Reshaping a nanobody against a PC4/YdbC family protein

The starting design is a 115-residue nanobody that sits against a strand near the N-terminus of its target, a PC4/YdbC family single-stranded DNA-binding protein from Alphaproteobacteria.

Target sequence: MSEPFFLATLEKNSREDCRIALDEYKGRTLIDVRVWADFAAGPVATRCATKKGVALDVSRLPDLIAALEAARDEAERRGLLNAP

Starting nanobody: QVQLQESGGGLVQAGGSLRLSCAASGSISRKALMTWYRQAPGKQREWVATMNPLGNANYASSVEGRFTLSRDNAKNTVYLQMNSLKPEDTAVYYCNLEQGSGSYWGQGTQVTVSS

Backbone model:
């Protein structure tokens, strides 16, 4: 098993983050978007991958980006991304 | 095995600045992820900022615009520049390194911001 290549960490809440990575599984390269959460309480708790996420063949990445850009544009049209 | 050593914490007045360092030694993967967390007394640990393997950083919204990560690859050291410090930034700051062999933690460094 290769280790994931992490590209971004997005804030979710104090105990969780959302990570974007390139990963390999059975010879296929996947784009992974996944929640990581504290494994144990306390200052030495380790963040670990959860089952909450999606992994897509990397060939789907252009379509995913286009879909997310459309979602961003609609959110902007609705005024949901403007700071107060 | 990987060892992390944090430094740079201290007492500072609100509006001031501090630079934290996290020096990593041992067998460091080029895919290693280096993260700062912090924990205030009586509160749960919170994510502060992460340096990805390409040298780009992501920040918690509470610190974005005020904190900046940078990395010196020659020294295997990540720096957290903390500007415009506020009393709510008071916490023990922990450095974490994650790679295929495991998750490694420093001992923590205390940051105290007085009003």
């Amino acid at each position: 098993m290769s280790e994931p290549f992490f590209l971004a960490t997005l804030e979710k809440n104090s105990r969780e983050d959302c990570r974007i990575a390139l990963d390999e599984y059975k010879g296929r390269t996947l784009i992974d978007v996944r929640v990581w959460a504290d494994f144990a309480a306390g200052p030495v708790a380790t963040r670990c991958a959860t089952k909450k996420g999606v992994a897509l063949d990397v060939s789907r990445l252009p379509d995913l980006i286009a879909a997310l850009e459309a979602a961003r544009d609609e959110a902007e049209r609705r005024g949901l991304l403007n700071a107060p | 095995q990987v060892q992390l050593q944090e430094s740079g914490g201290g007492l500072v007045q609100a509006g001031g600045s501090l630079r934290l360092s996290c020096a990593a030694s041992g067998s460091i993967s080029r895919k290693a992820l280096m993260t700062w967390y912090r924990q205030a007394p009586g509160k749960q640990r919170e994510w502060v900022a992460t340096m990805n393997p390409l040298g780009n950083a992501n920040y918690a919204s509470s610190v974005e615009g005020r904190f900046t990560l940078s990395r010196d690859n020659a020294k295997n050291t990540v720096y957290l520049q903390m500007n415009s410090l506020k009393p709510e930034d008071t916490a023990v700051y922990y450095c974490n390194l994650e790679q295929g062999s495991g998750s490694y933690w420093g001992q923590g460094t205390q940051v105290t911001v007085s009003s």

Numbering runs sequentially along each chain, without an antibody scheme. Every structure and outcome here is computed, and none is measured.

The nanobody's K31, P53 and L54 gather around target F5, and its L33 rests on target F6. In CDR2, N52 and N58 hydrogen-bond to the backbone of target L7 and T9. In CDR3, E98 forms a salt bridge with target R19. The framework joins in too, with W47 against target T9 and E11. Each step modifies the best design so far, called the reference.

1. Gain, loss or no change from N to L at position 52 and S to T at position 103? A predicted gain. Leucine gives up the hydrogen bond to the target's L7 backbone but spreads across target F6, L7 and A8, while the binder's N56 takes up a bond to that backbone. T103 only grazes target T46, where serine packs more closely. Broader nonpolar contact with no backbone bond left unreplaced is a plausible explanation, though the substitutions are not tested separately. Both enter the reference.

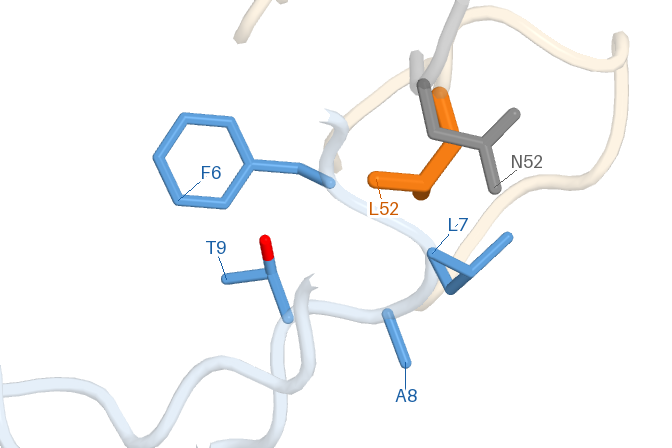
N to L at position 52 beside target F6, L7, A8 and T9, with the old side chain gray, the new one orange and target residues blue. In every panel, a dashed line is a polar contact in that particular model; the text goes by what most predictions agree on, which may be fewer bonds.

2. Is this binder improved by L to D at position 52 and A to T at position 57? It appears not: predicted binding is far worse, and the reference stands. The variant has no reliable placement on the target. Aspartate would put a charge against the nonpolar target F6, L7 and A8, which is probably costly. A57 has no steady target contact, so its part is unclear.

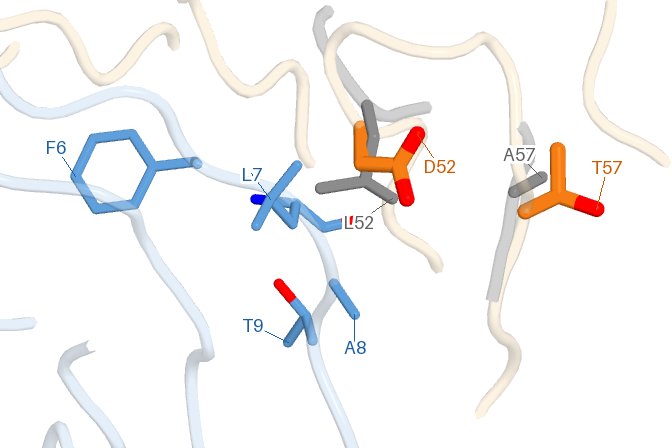
L to D at position 52 and A to T at position 57, with target F6 through T9.

3. Are L to N at position 54 and G to Y at position 100 likely to strengthen binding? No, they are predicted to weaken it, and neither is kept. L54 lies against target F5 and L7, whereas asparagine merely brushes L7, and the binder's N56 loses its backbone bond. Y100 retains glycine's backbone hydrogen bond to target E3 and adds packing there. The lost nonpolar contact at 54 seems the likelier cause.

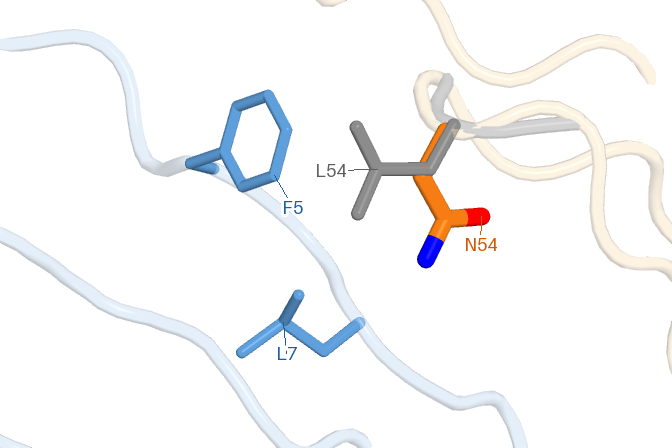
L to N at position 54, beside target F5 and L7.

4. If we swap K to F at position 31 and L to N at position 54, does the binder hold on any differently? Yes, it loses much of its predicted hold, so the reference stays. K31 packs against target E3 and F5 and bonds to the E3 backbone. Phenylalanine removes a positive charge beside that acidic residue, while asparagine offers less nonpolar surface to target F5. Both could matter, but no dependable pose emerges to check.

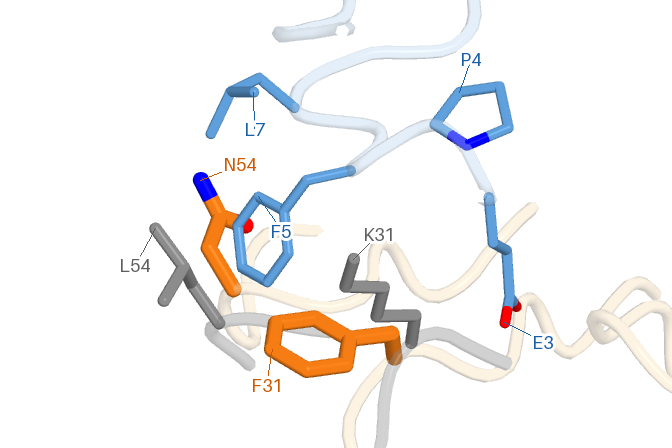
K to F at position 31 and L to N at position 54, overlaid on the reference pose by target E3, F5 and L7.

5. What do K to R at position 31 and L to G at position 52 mean for target engagement? Much weaker engagement is predicted, with no settled binding position, and both are dropped. Arginine preserves the charge near target E3, although in a different shape. Glycine removes the whole side chain covering target F6, L7 and A8, and may also loosen CDR2.

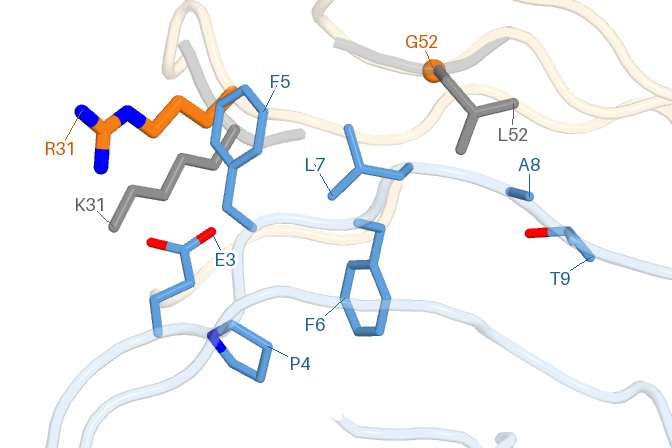
K to R at position 31 and L to G at position 52, overlaid on the reference pose along target E3 through T9.

6. Do T to R at position 50 and T to A at position 103 bring a gain, a loss or no change? A large predicted loss, leaving the reference in place. T50 lightly touches target T9. Arginine packs and hydrogen-bonds there and forms a salt bridge with target D17, but it also approaches the positive target R19 and R47. Elsewhere, the binder's N58 gains a bond to target T9 and its S61 loses one to target E11. A103, like threonine, only skims target T46. Charge repulsion may outweigh the new bonds.

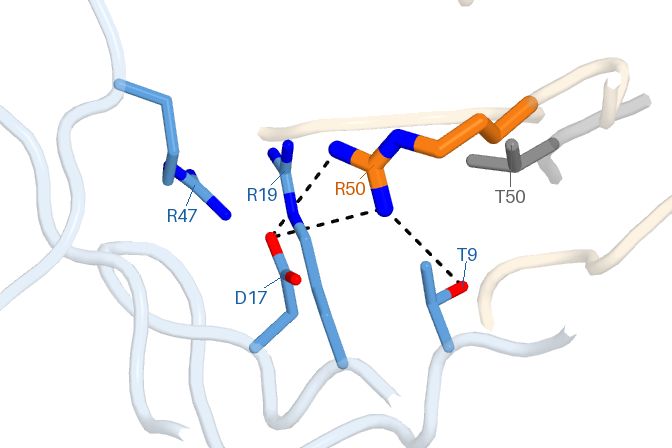
T to R at position 50 among target T9, D17, R19 and R47.

7. Does the binder improve with N to F at position 56 and N to W at position 58? Apparently not: modelled binding falls sharply, and the asparagines stay. They bond to the backbone of target L7 and T9, a job that suits small amides. Bulky aromatic rings probably cannot reproduce that geometry, though the variant's own contacts are too uncertain to read.

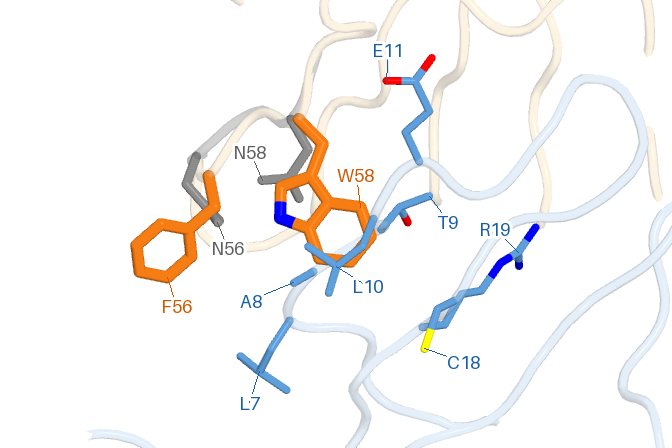
N to F at position 56 and N to W at position 58, overlaid on the reference pose near target L7 through E11, C18 and R19.

8. Is stronger binding likely from L to N at position 52 and N to V at position 58? No, it is predicted to be far weaker, with no trustworthy pose, and the pair is discarded. Restoring asparagine at 52 gives up leucine's broad packing, and valine's side chain cannot bond to the target's T9 backbone. The starting design docks with N52, so the change at 58 probably contributes.

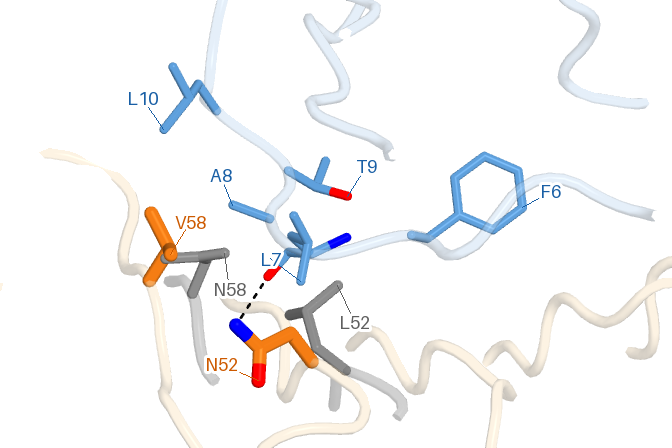
L to N at position 52 and N to V at position 58, beside target F6 through L10.

9. With K to Y at position 31 and L to N at position 54, does the binder's hold change? Yes, its computed hold weakens greatly, and the reference is retained. The variant cannot be placed with confidence. An aromatic ring might seem a good partner for target F5, but as in step 4, the pair removes both the charge near target E3 and a leucine touching F5, and either loss could hurt.

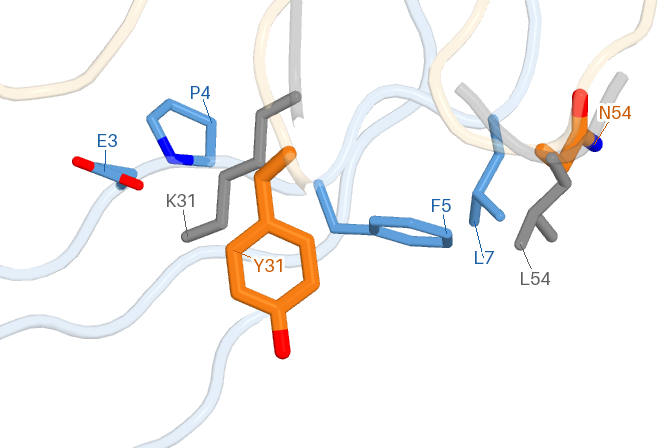
K to Y at position 31 and L to N at position 54, with target E3, P4, F5 and L7.

10. How should engagement respond to L to T at position 52 and G to D at position 100? It is predicted to be much weaker, so neither carries forward. Threonine reaches only target L7, losing F6 and A8. D100 keeps the backbone bond to target E3 and packs there, but sets two negative charges side by side. Bonds from the binder's Q44 to target S14 and from its N56 to target L7 also disappear. Thinner packing and repulsion may both contribute.

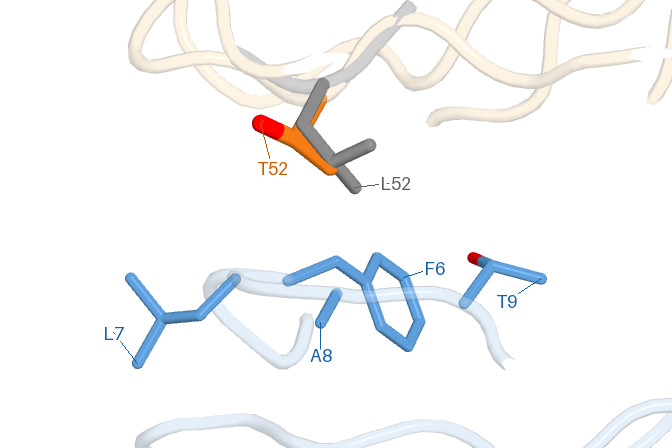
L to T at position 52, beside target F6, L7, A8 and T9.

11. Gain, loss or no change from L to I at position 33 and G to N at position 100? A gain in predicted binding. Isoleucine rests on target F6 as leucine does. Asparagine keeps the backbone bond to target E3 and adds packing without a negative charge. Tyrosine and aspartate also add that packing in variants that fare worse, so this contact alone does not settle which substitution helps. Both join the reference.

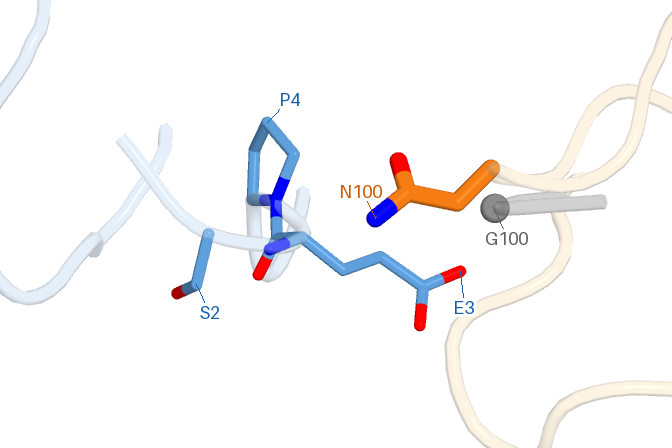
G to N at position 100, beside target S2, E3 and P4.

12. Is the binder improved by R to K at position 30 and K to H at position 31? It appears not: computed binding is far worse, and both are set aside. Position 30 loses a faint touch on target F5, while H31 keeps lysine's backbone bond to target E3 and its packing against E3 and F5. These contacts do not explain so large a drop, though histidine's mostly neutral state may play a part.

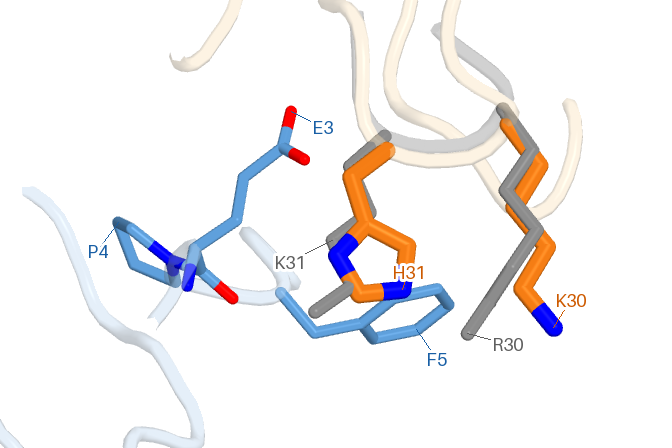
R to K at position 30 and K to H at position 31, with target E3, P4 and F5.

13. Are I to V at position 33 and P to M at position 53 likely to tighten binding? No, the prediction is much weaker binding with no clear docking position, and the reference holds. Valine offers target F6 less surface than isoleucine. Methionine replaces the rigid proline ring against target F5 with a flexible chain, which could disturb the shape of CDR2.

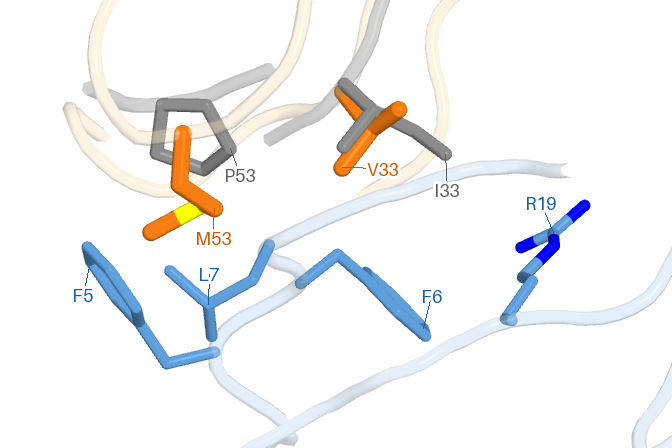
I to V at position 33 and P to M at position 53, overlaid on the reference pose by target F5, F6, L7 and R19.

14. If we swap L to W at position 52 and P to L at position 53, does the grip differ? Yes, the predicted grip is far poorer, and neither is adopted. The original pair covers target F5 through A8, while the variant finds no convincing pose. Both replacements are hydrophobic, which suggests that size and loop shape matter here as well as nonpolar character.

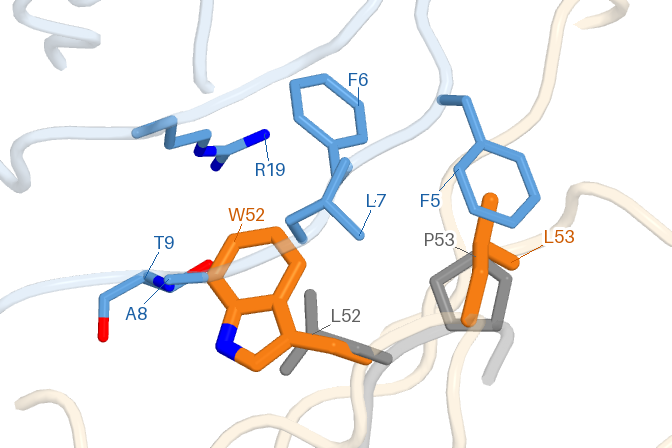
L to W at position 52 and P to L at position 53, overlaid on the reference pose near target F5 through T9 and R19.

15. What follows for engagement from T to Q at position 50 and E to W at position 98? A steep predicted decline, so the reference is unchanged. Tryptophan cannot replace E98's salt bridge with target R19, and glutamine may be too long for the spot where threonine meets target T9. With the variant's placement uncertain, both remain inferences.

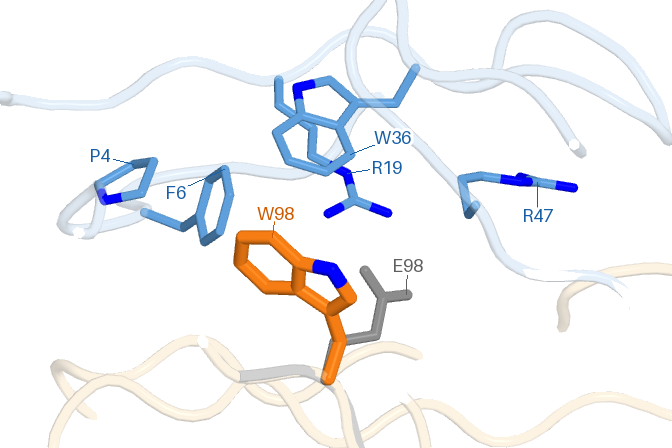
E to W at position 98, overlaid on the reference pose among target P4, F6, R19, W36 and R47.

16. Is there a gain, a loss or no change from N to I at position 56 and T to Y at position 103? A large computed loss, with no well-defined complex, and both are rejected. Isoleucine's side chain cannot make N56's bond to the target's L7 backbone. Tyrosine adds bulk where threonine just reaches target T46, and might crowd that edge.

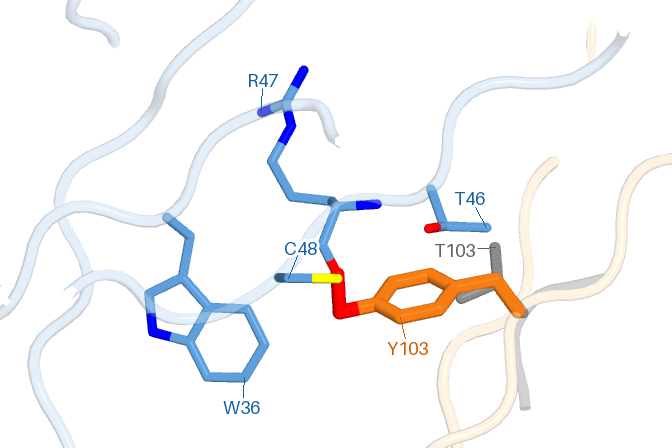
T to Y at position 103, near target W36, T46, R47 and C48.

17. Does the binder benefit from K to M at position 31 and N to H at position 100? Seemingly not: predicted binding worsens greatly, and the reference remains. Both original residues hydrogen-bond to target E3 and pack against it. Methionine approximates lysine's length but lacks its charged tip, and histidine's ring may fit differently from an amide. No reliable pose shows which matters more.

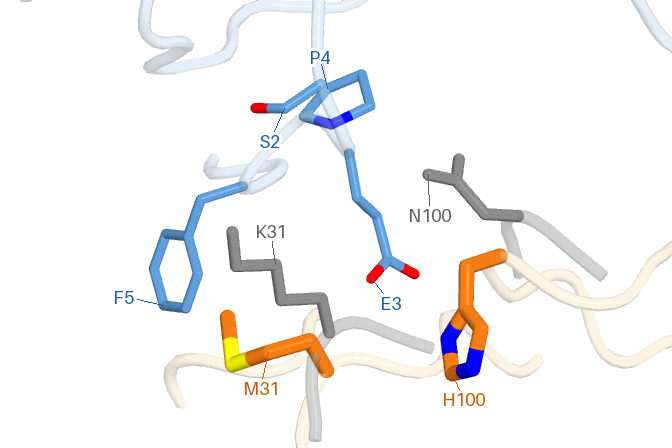
K to M at position 31 and N to H at position 100, overlaid on the reference pose beside target S2 through F5.

18. Are K to N at position 31 and N to Q at position 58 likely to strengthen binding? No, they are expected to weaken it severely, and neither is kept. The new contacts are unresolved. Asparagine is uncharged and may be too short to span target E3 and F5, while glutamine's extra carbon could misalign the amide that bonds to the target's T9 backbone.

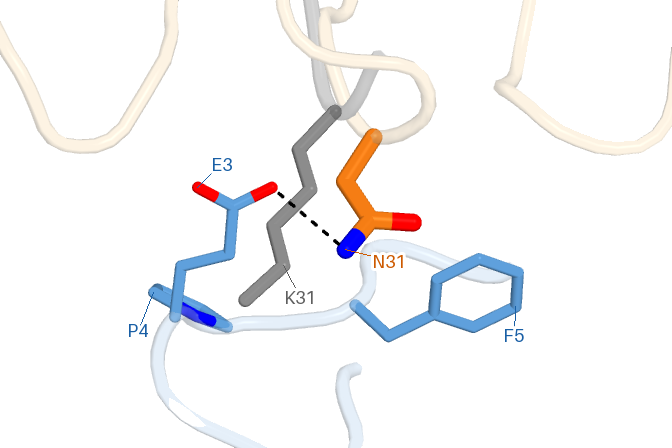
K to N at position 31, beside target E3, P4 and F5.

The best design overall comes from step 11. It carries L to I at position 33, N to L at position 52, G to N at position 100 and S to T at position 103. Its predicted binding is far better than the starting design's, and its modelled interface is moderately confident.

Final nanobody: QVQLQESGGGLVQAGGSLRLSCAASGSISRKAIMTWYRQAPGKQREWVATMLPLGNANYASSVEGRFTLSRDNAKNTVYLQMNSLKPEDTAVYYCNLEQNSGTYWGQGTQVTVSS

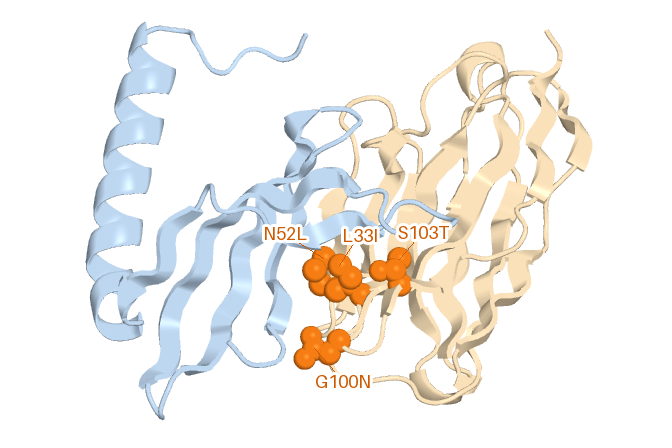
The whole final complex, with the target pale blue, the binder pale orange and the side chains that differ from the start as orange spheres.

What does this target want? Because the substitutions come in pairs, individual preferences are inferred. The predictions favor moderately sized nonpolar side chains over target F5 through A8, supplied by the binder's I33, L52, P53 and L54. They favor asparagines at 56 and 58 to bond with the strand's backbone, lysine at 31 and a neutral asparagine at 100 beside target E3, a compact threonine at 50 against target T9, and glutamate at 98 opposite target R19. The binder's S29, Q44, W47, S61 and W105 also make contact but are never varied.

The predictions disfavor variants that make position 52 polar, tiny or very large, make 54 polar, or replace K31, P53 or the backbone-binding asparagines. They also argue against bringing negative charge up to target E3, or positive charge up to target R19 and R47, even when new contacts come with it.